Biochemist: The target is a DUF4402 domain-containing protein from Christiangramia salexigens: MLYLHCTNAQTITVTNDQDLKFGSFYLSGISSGSISISNNGDRSANGGVVILPSTVYQPWIFTISTDSETQMLVTVDNPSTNLSNANGDQITLTAGVSNPAVANVQQNSPAQMVIGGTISISNGVAQGFYTGDMLLTFSLYHE
The starting design is a 74-residue minibinder: MSRLVGRSSLEYEFEVFENDNEVEIRVGDITFTFTAGDDSEIEVEIKREGDLLVLSIRFKFKIQISADGEEESQ

Computed backbone of the complex, before any changes:
Amino acid sequence: MLYLHCTNAQTITVTNDQDLKFGSFYLSGISSGSISISNNGDRSANGGVVILPSTVYQPWIFTISTDSETQMLVTVDNPSTNLSNANGDQITLTAGVSNPAVANVQQNSPAQMVIGGTISISNGVAQGFYTGDMLLTFSLYHE
Amino acid sequence: MSRLVGRSSLEYEFEVFENDNEVEIRVGDITFTFTAGDDSEIEVEIKREGDLLVLSIRFKFKIQISADGEEESQ
């Protein structure tokens, strides 16, 4: 004879629907500047950064869902990290404030969070590839 | 390709299941599923801090600064 308790497991799903992409750009001369993707999907540049048109750019989009009968609140941080080339030149990548800043999710009520970002260049740097890691941290809690 | 690094509170065991661009983590009575984008190498950690469930996702970036004065043709 087998007695089983069906434990009510809660499921939380996060889908990265879309990765953050800045498109193509260059830095004019020995200058500083920035390029941003807003949490509405708009691209802009400042200072010596020049946008090259006809390239894909987009914010992060995350879809969060749960089967919880009670509401969950979700927030995400907006950290900064350095990206480096082979020579050790650095640029800064900063995650933007999410849209919305606080998401509400509940059974049958998923939410999206849209997160842009900014690349900042404080001193002229060489053309080429810059690599690094960004750690995004989501905090989820029940009411 | 997803890579998962599982972390749990001292009181919970966890299980990790990995498939293509999706990872599933079970922590106590919570099942967490993360689906990654197409091309990213991503590491995912989950831990519990009191009443919070904390999800950390590590994204690898490769950004190109193009050559000065490049323009696209019409």
């Amino acid at each position: 004879m087998l007695y089983l308790h069906c434990t009510n497991a809660q499921t939380i799903t996060v889908t990265n629907d879309q990765d953050l992409k800045f498109g193509s750009f260059y830095l004019s001369g020995i200058s500083s500047g920035s390029i941003s993707i807003s949490n509405n999907g708009d691209r802009s540049a400042n200072g010596g950064v020049v946008i090259l048109p006809s390239t894909v750019y987009q914010p992060w989009i995350f879809t969060i869902s749960t089967d919880s009968e009670t509401q969950m609140l979700v927030t995400v941080d907006n950290p900064s990290t350095n990206l480096s080339n082979a020579n050790g030149d650095q640029i800064t990548l900063t995650a933007g404030v999410s849209n919305p800043a606080v998401a509400n999710v509940q059974q049958n009520s998923p939410a999206q969070m849209v997160i842009g970002g900014t690349i900042s260049i404080s001193n002229g740097v060489a053309q080429g590839f810059y690599t690094g890691d960004m750690l995004l941290t989501f905090s989820l809690y029940h009411e | 390709m997803s890579r998962l690094v599982g972390r749990s509170s001292l009181e919970y065991e966890f299980e990790v299941f990995e498939n293509d661009n999706e990872v599933e983590i079970r922590v106590g009575d919570i099942t967490f599923t993360f689906t990654a984008g197409d091309d990213s190498e991503i590491e995912v950690e989950i831990k519990r801090e009191g009443d919070l469930l904390v999800l950390s996702i590590r994204f690898k970036f490769k950004i190109q600064i193009s050559a000065d004065g490049e323009e696209e043709s019409q």
Where do they meet?

Structural biologist: Binder residues 29–35 pair backbones with target Gln10–Asn16, and binder residues 53–65 with target Gly128–Leu140. Hydrophobic side chains of the latter stretch face the target's nonpolar interior. All structures and binding effects here are computed, not measured, and may be mistaken.

Biochemist: Starting from that as the current lead, what does p.Ile42Glu/p.Ile57Trp/p.Phe61Gly/p.Ser66Lys do?

Structural biologist: Ile42 grazes target Asn16, Ile57 contacts Phe138, Phe61 sits among Leu20, Trp60, Leu83, Leu93 and Met134, and Ser66 pairs with Phe25. The variant scores below the lead. Its pose differs, with Trp57 and Gly61 switching backbone partners. Added bulk and a flexible glycine may disturb strand alignment.

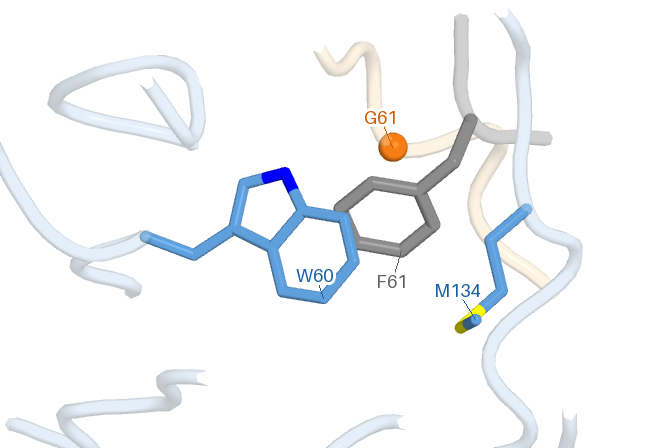
p.Phe61Gly near target Trp60 and Met134, with the old binder laid onto the new pose (old side chain gray, new orange, target blue). These views use one predicted model apiece and draw its polar contacts as dashes; the description keeps to bonds found in a majority of the models.

Biochemist: And p.Phe61Leu/p.Ile63Leu?

Structural biologist: Phe61 occupies that pocket, while Ile63 touches target Phe25, Leu83 and Ile119. The pair is predicted to be harmless, so the lead stays. Leu61 keeps only Leu83 and Met134, while Leu63 adds Phe22. Both remain hydrophobic, which probably suffices.

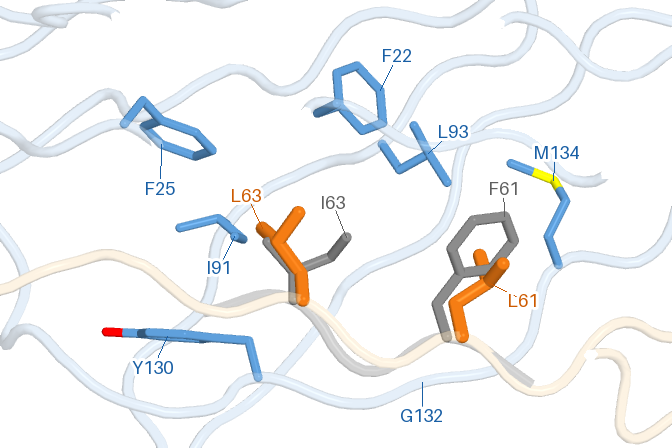
p.Phe61Leu/p.Ile63Leu with target Phe22, Phe25 and Met134.

Biochemist: What about p.Lys62Asp/p.Ile65Val?

Structural biologist: Lys62 lies against target Phe129 and Thr131, and Ile65 against Phe25, Ile91, Gln127 and Tyr130. The result scores level with the lead. Asp62 loses Phe129 and Val65 loses Ile91, so those contacts seem dispensable.

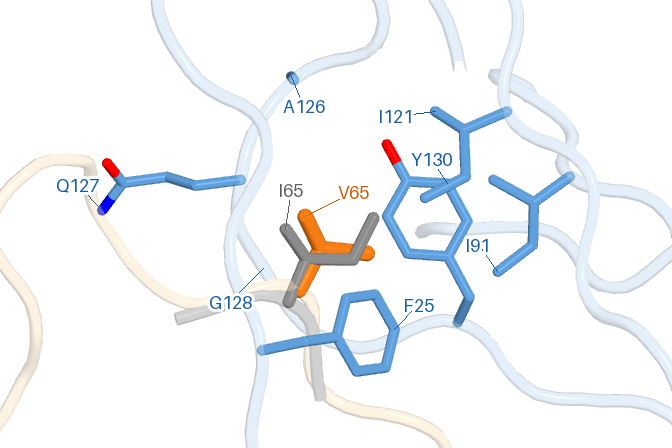
p.Ile65Val with target Phe25, Ile91 and Tyr130.

Biochemist: How does p.Asp29Glu/p.Leu52Met/p.Arg58Gln/p.Phe61Trp fare?

Structural biologist: Besides Phe61's pocket, this involves Asp29's backbone bond to target Gln10, Leu52's light touch on Tyr141, and Arg58's contact with Asp133 and Leu135. No real change is expected. Glu29 loses its bond, Met52 meets Tyr141, and Trp61 trades Met134 for Phe22. The pocket apparently accommodates a larger ring.

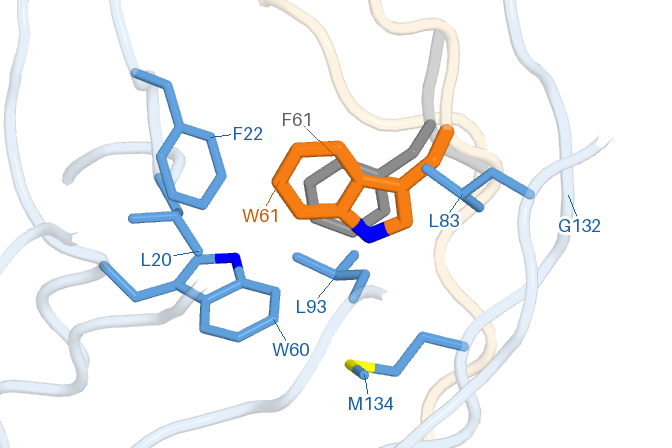
p.Phe61Trp with target Phe22, Trp60 and Met134.

Biochemist: Take p.Leu52Pro/p.Lys60Glu/p.Gln64Glu/p.Ser66Asn.

Structural biologist: Leu52 skims target Tyr141 and Lys60 skims Asp133; Gln64 rests on Phe129, and Ser66 pairs with Phe25. This set underperforms in silico. Pro52 and Asn66 gain contacts, but binder Phe32 loses target Val14 and binder Leu55 loses Phe138. Proline may distort the strand, or Glu60 may repel Asp133.

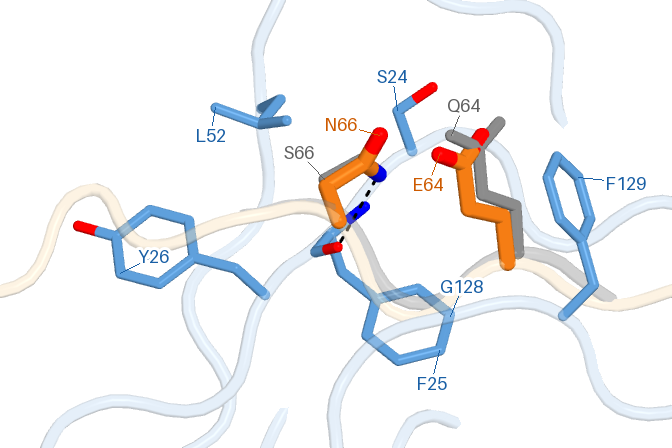
p.Ser66Asn/p.Gln64Glu with target Phe25, Leu52 and Phe129.

Biochemist: What happens with p.Thr33Ala/p.Phe59Met?

Structural biologist: Thr33 pairs with target Ile12 and Val14, and Phe59 nestles against Trp60, Phe62 and Leu136. These edits are expected to hurt. Ala33 preserves the pairing, but Met59 loses Phe62 and Leu136. A ring may fill this aromatic corner better, though alanine also favors strands less than threonine.

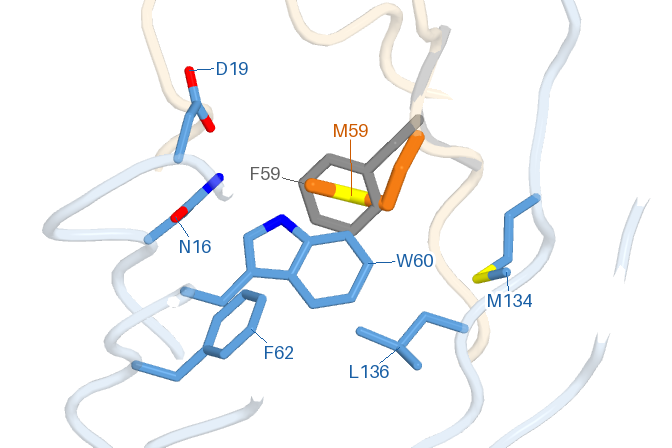
p.Phe59Met with target Trp60, Phe62 and Leu136.

Biochemist: And p.Phe61Ala/p.Glu71Tyr?

Structural biologist: Phe61 fills its pocket, whereas Glu71 only brushes target Leu52. The variant ties with the lead by the score. Tyr71 stays peripheral and Ala61 packs only against Leu83, but binder Ile63 gains target Phe22 and Ile91, perhaps compensating. Position 61 seems not to require bulk.

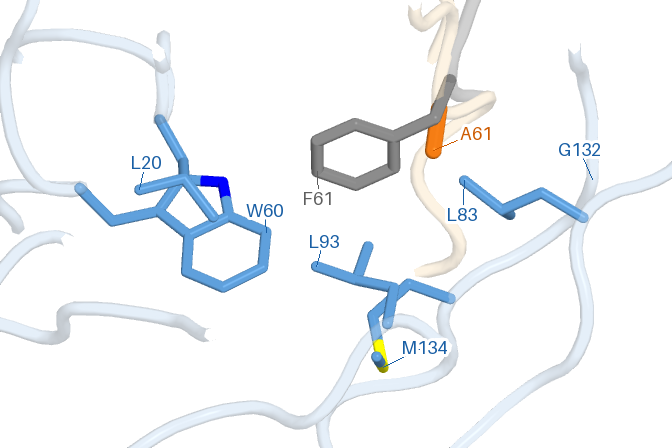
p.Phe61Ala with target Trp60, Leu83 and Met134.

Biochemist: What comes of p.Leu55Tyr/p.Ile65Glu?

Structural biologist: Leu55 contacts target Val14 and Phe138, and Ile65 sits by Phe25, Ile91 and Tyr130. The pair scores far below the lead. No reliable complex emerges, so contacts cannot explain it. A bulky phenol or a charge could each suit these nonpolar patches poorly.

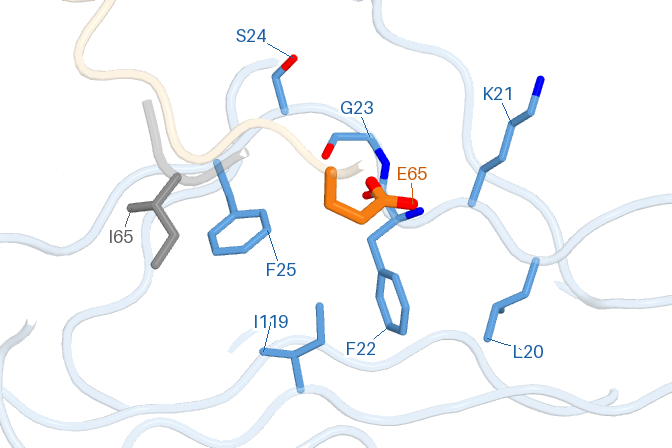
p.Ile65Glu near target Phe22, Ser24 and Phe25, with the variant laid onto the earlier design's pose.

Biochemist: How about p.Ile30Ala/p.Ser66Ala/p.Ala67Gly/p.Asp68Ile?

Structural biologist: Ile30 grazes target Ile12 and Ala67 grazes Gln127. Ser66 pairs with Phe25, while Asp68 touches Tyr26 and hydrogen-bonds to Gly29's backbone. The combination is predicted to be harmful. Ile68 loses that bond, but so does the harmless Trp61 variant. The contacts leave this unexplained.

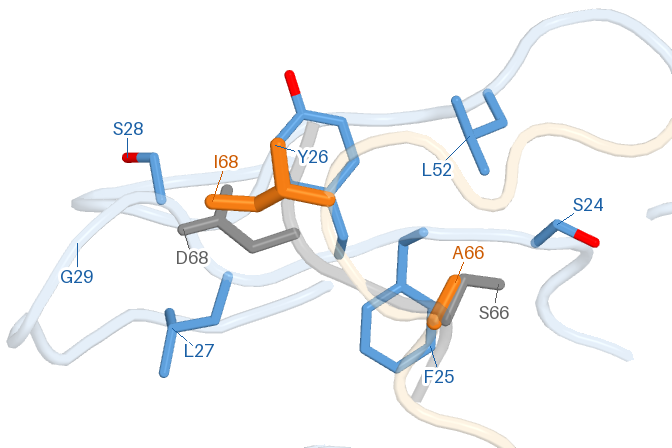
p.Ser66Ala/p.Asp68Ile with target Phe25, Tyr26 and Gly29.

Biochemist: Consider p.Ile30Val/p.Asp51Leu/p.Phe59Leu/p.Ile63Lys.

Structural biologist: Ile30 and Asp51 lie at the margins, near target Ile12 and Tyr141 respectively; Phe59 and Ile63 occupy their hydrophobic patches. This step is inferior by the score. Leu51 gains His142, but Leu59 loses Phe62, and Lys63 abandons Leu83 and Ile119 while bonding to Gly23's backbone. Losing the ring or introducing the charge could be responsible.

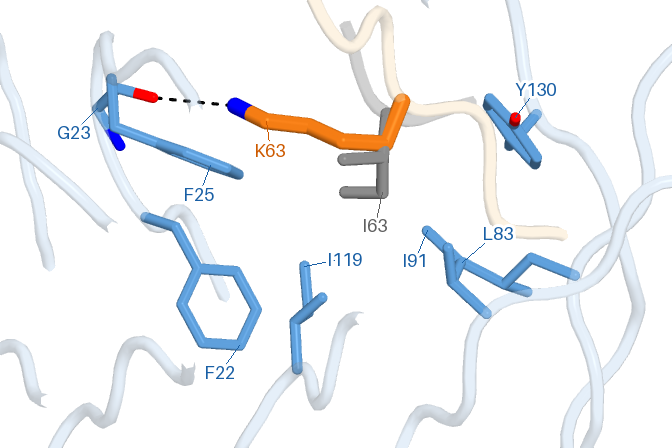
p.Ile63Lys with target Gly23, Phe25, Leu83 and Ile119.

Biochemist: What does p.Phe32Tyr/p.Arg58Asp/p.Phe61His/p.Glu70Arg give?

Structural biologist: Phe32 covers target Ile12 and Val14, Arg58 adjoins Asp133, Phe61 fills its pocket, and Glu70 skims Leu52. The variant underperforms badly in silico. Tyr32 loses Val14, His61 packs only against Trp60 and Leu93, and Asp58 sits close to Asp133. Repulsion and polar groups in greasy surroundings probably add up.

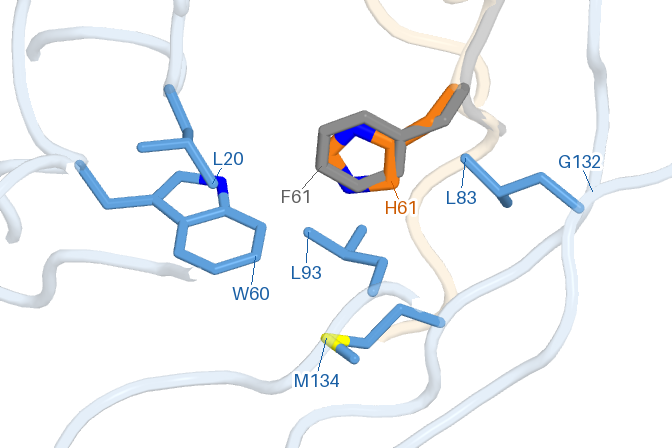
p.Phe61His with target Trp60, Leu93 and Met134.

Biochemist: And p.Ile63Ala/p.Asp68Tyr?

Structural biologist: Ile63 touches target Phe25, Leu83 and Ile119; Asp68 touches Tyr26 and Gly29. Together the edits are predicted to be harmless, leaving the starting design as the current lead. Ala63 retains only its backbone bond to Tyr130, while Tyr68 lies on Tyr26 and Ser28, possibly offsetting the lost packing.

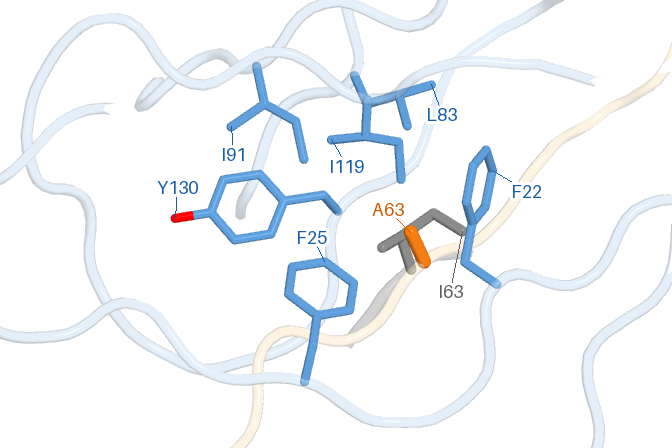
p.Ile63Ala with target Phe25, Leu83 and Tyr130.

Biochemist: What of p.Gly37Ala/p.Phe61Met?

Structural biologist: Gly37 hovers near target Asn16 and Asp19, and Phe61 is in its pocket. The pair scores above the lead and replaces it. Ala37 forms a backbone bond with Asn16 and contacts Gln18, while Met61 fits against Trp60, Leu93 and Met134. Binder Arg58 and Lys60 gain salt bridges to target Asp133. Extended pairing and methionine's adaptable shape may both contribute; neither edit is isolated.

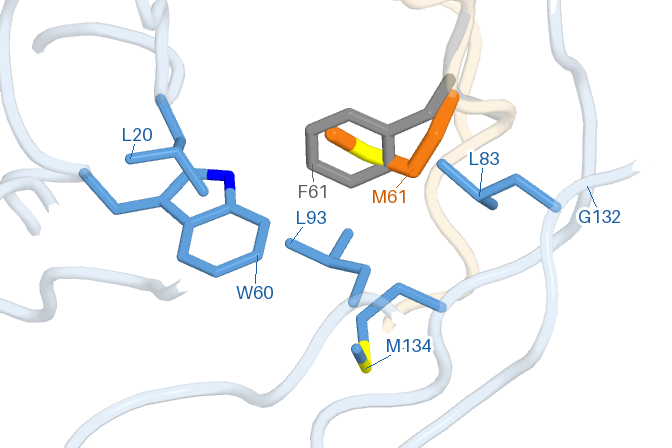
p.Phe61Met with target Trp60, Leu93 and Met134.

Biochemist: On that background, what does p.Phe32Glu/p.Phe59Tyr do?

Structural biologist: Phe32 covers target Ile12 and Val14, and Phe59 meets Trp60, Phe62 and Leu136. This is expected to hurt severely. Both positions lose their packing, the pose shifts, and binder Arg3 and Val5 now pair with target Asn16 and Val14. Burying a carboxylate or hydroxyl here is probably costly.

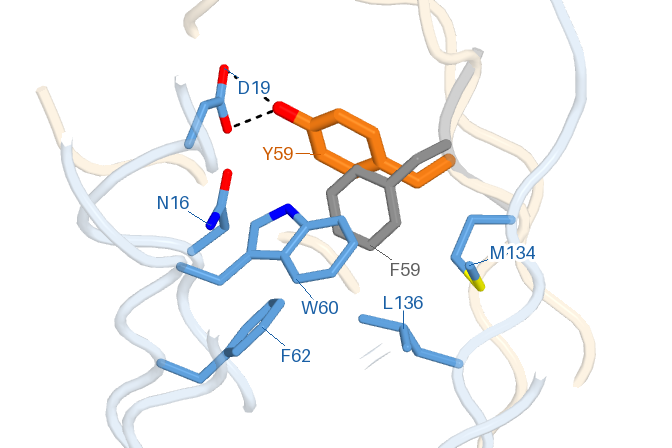
p.Phe59Tyr with target Trp60, Phe62 and Leu136.

Biochemist: And p.Asp39Asn/p.Asp68Leu?

Structural biologist: Asp39 has no lasting target contact, while Asp68 engages Tyr26 and Gly29. The variant scores below the current lead. Asn39 remains detached, and Leu68 pairs with Phe25 in a different pose. Aliphatic side chains may suit position 68 less than aspartate or tyrosine, though that is tentative.

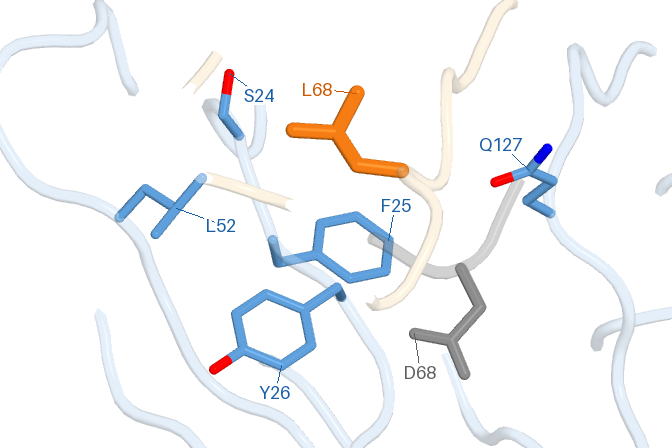
p.Asp68Leu near target Phe25 and Tyr26, with the old binder laid onto the new pose.

Biochemist: How does p.Val54Ile/p.Ile63Leu/p.Ala67Ser/p.Gln74Asn fare?

Structural biologist: Val54 grazes target Thr137 and Phe138, Ile63 now contacts Phe22, Phe25, Leu83 and Ile119, Ala67 brushes Gln127, and Gln74 has no stable partner. This set outperforms the lead in silico and is carried forward. Ser67 gains a hydrogen bond to Gln127, while the other edited positions' contacts are unchanged. That bond is a plausible but unisolated cause.

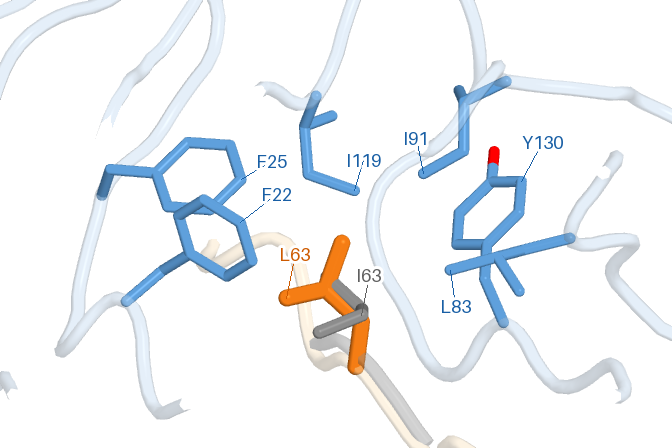
p.Ile63Leu with target Phe22, Phe25, Leu83 and Ile119.

Biochemist: Which design is best overall?

Structural biologist: The one carrying p.Gly37Ala/p.Val54Ile/p.Phe61Met/p.Ile63Leu/p.Ala67Ser/p.Gln74Asn, which scores above the start with a confidently predicted interface: MSRLVGRSSLEYEFEVFENDNEVEIRVGDITFTFTAADDSEIEVEIKREGDLLILSIRFKMKLQISSDGEEESN

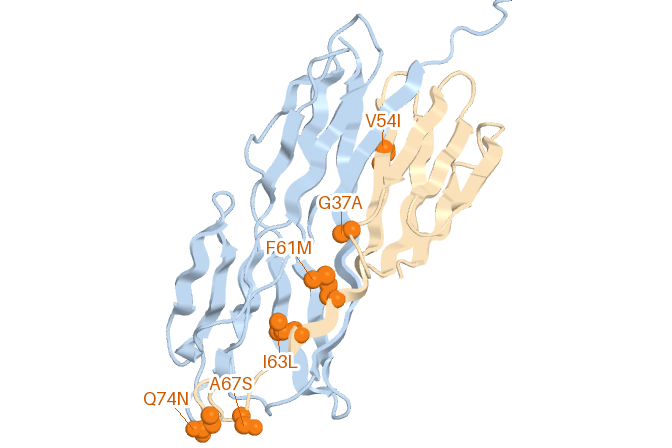
The final complex, with the target pale blue, the binder pale orange and side chains differing from the start as orange spheres.

Biochemist: So what does this target want from a binder?

Structural biologist: The predictions favor backbone pairing along both target strands, supported by nonpolar side chains: binder Phe32 on target Ile12 and Val14, Leu55 and Ile57 on Phe138, and Phe59 against Trp60, Phe62 and Leu136. Binder positions 61, 63 and 65 also favor hydrophobic residues, with latitude in size; the best design uses methionine, leucine and isoleucine. At the edges, it has Ala37 pairing with target Asn16, Ser67 bonding to Gln127, and Asp68 against Tyr26.

Since the edits come in groups, individual effects remain inferences. The predictions argue against charged or polar groups in the hydrophobic patches, acidic residues beside target Asp133, glycine or proline in the long paired strand, and replacing binder Phe32 or Phe59.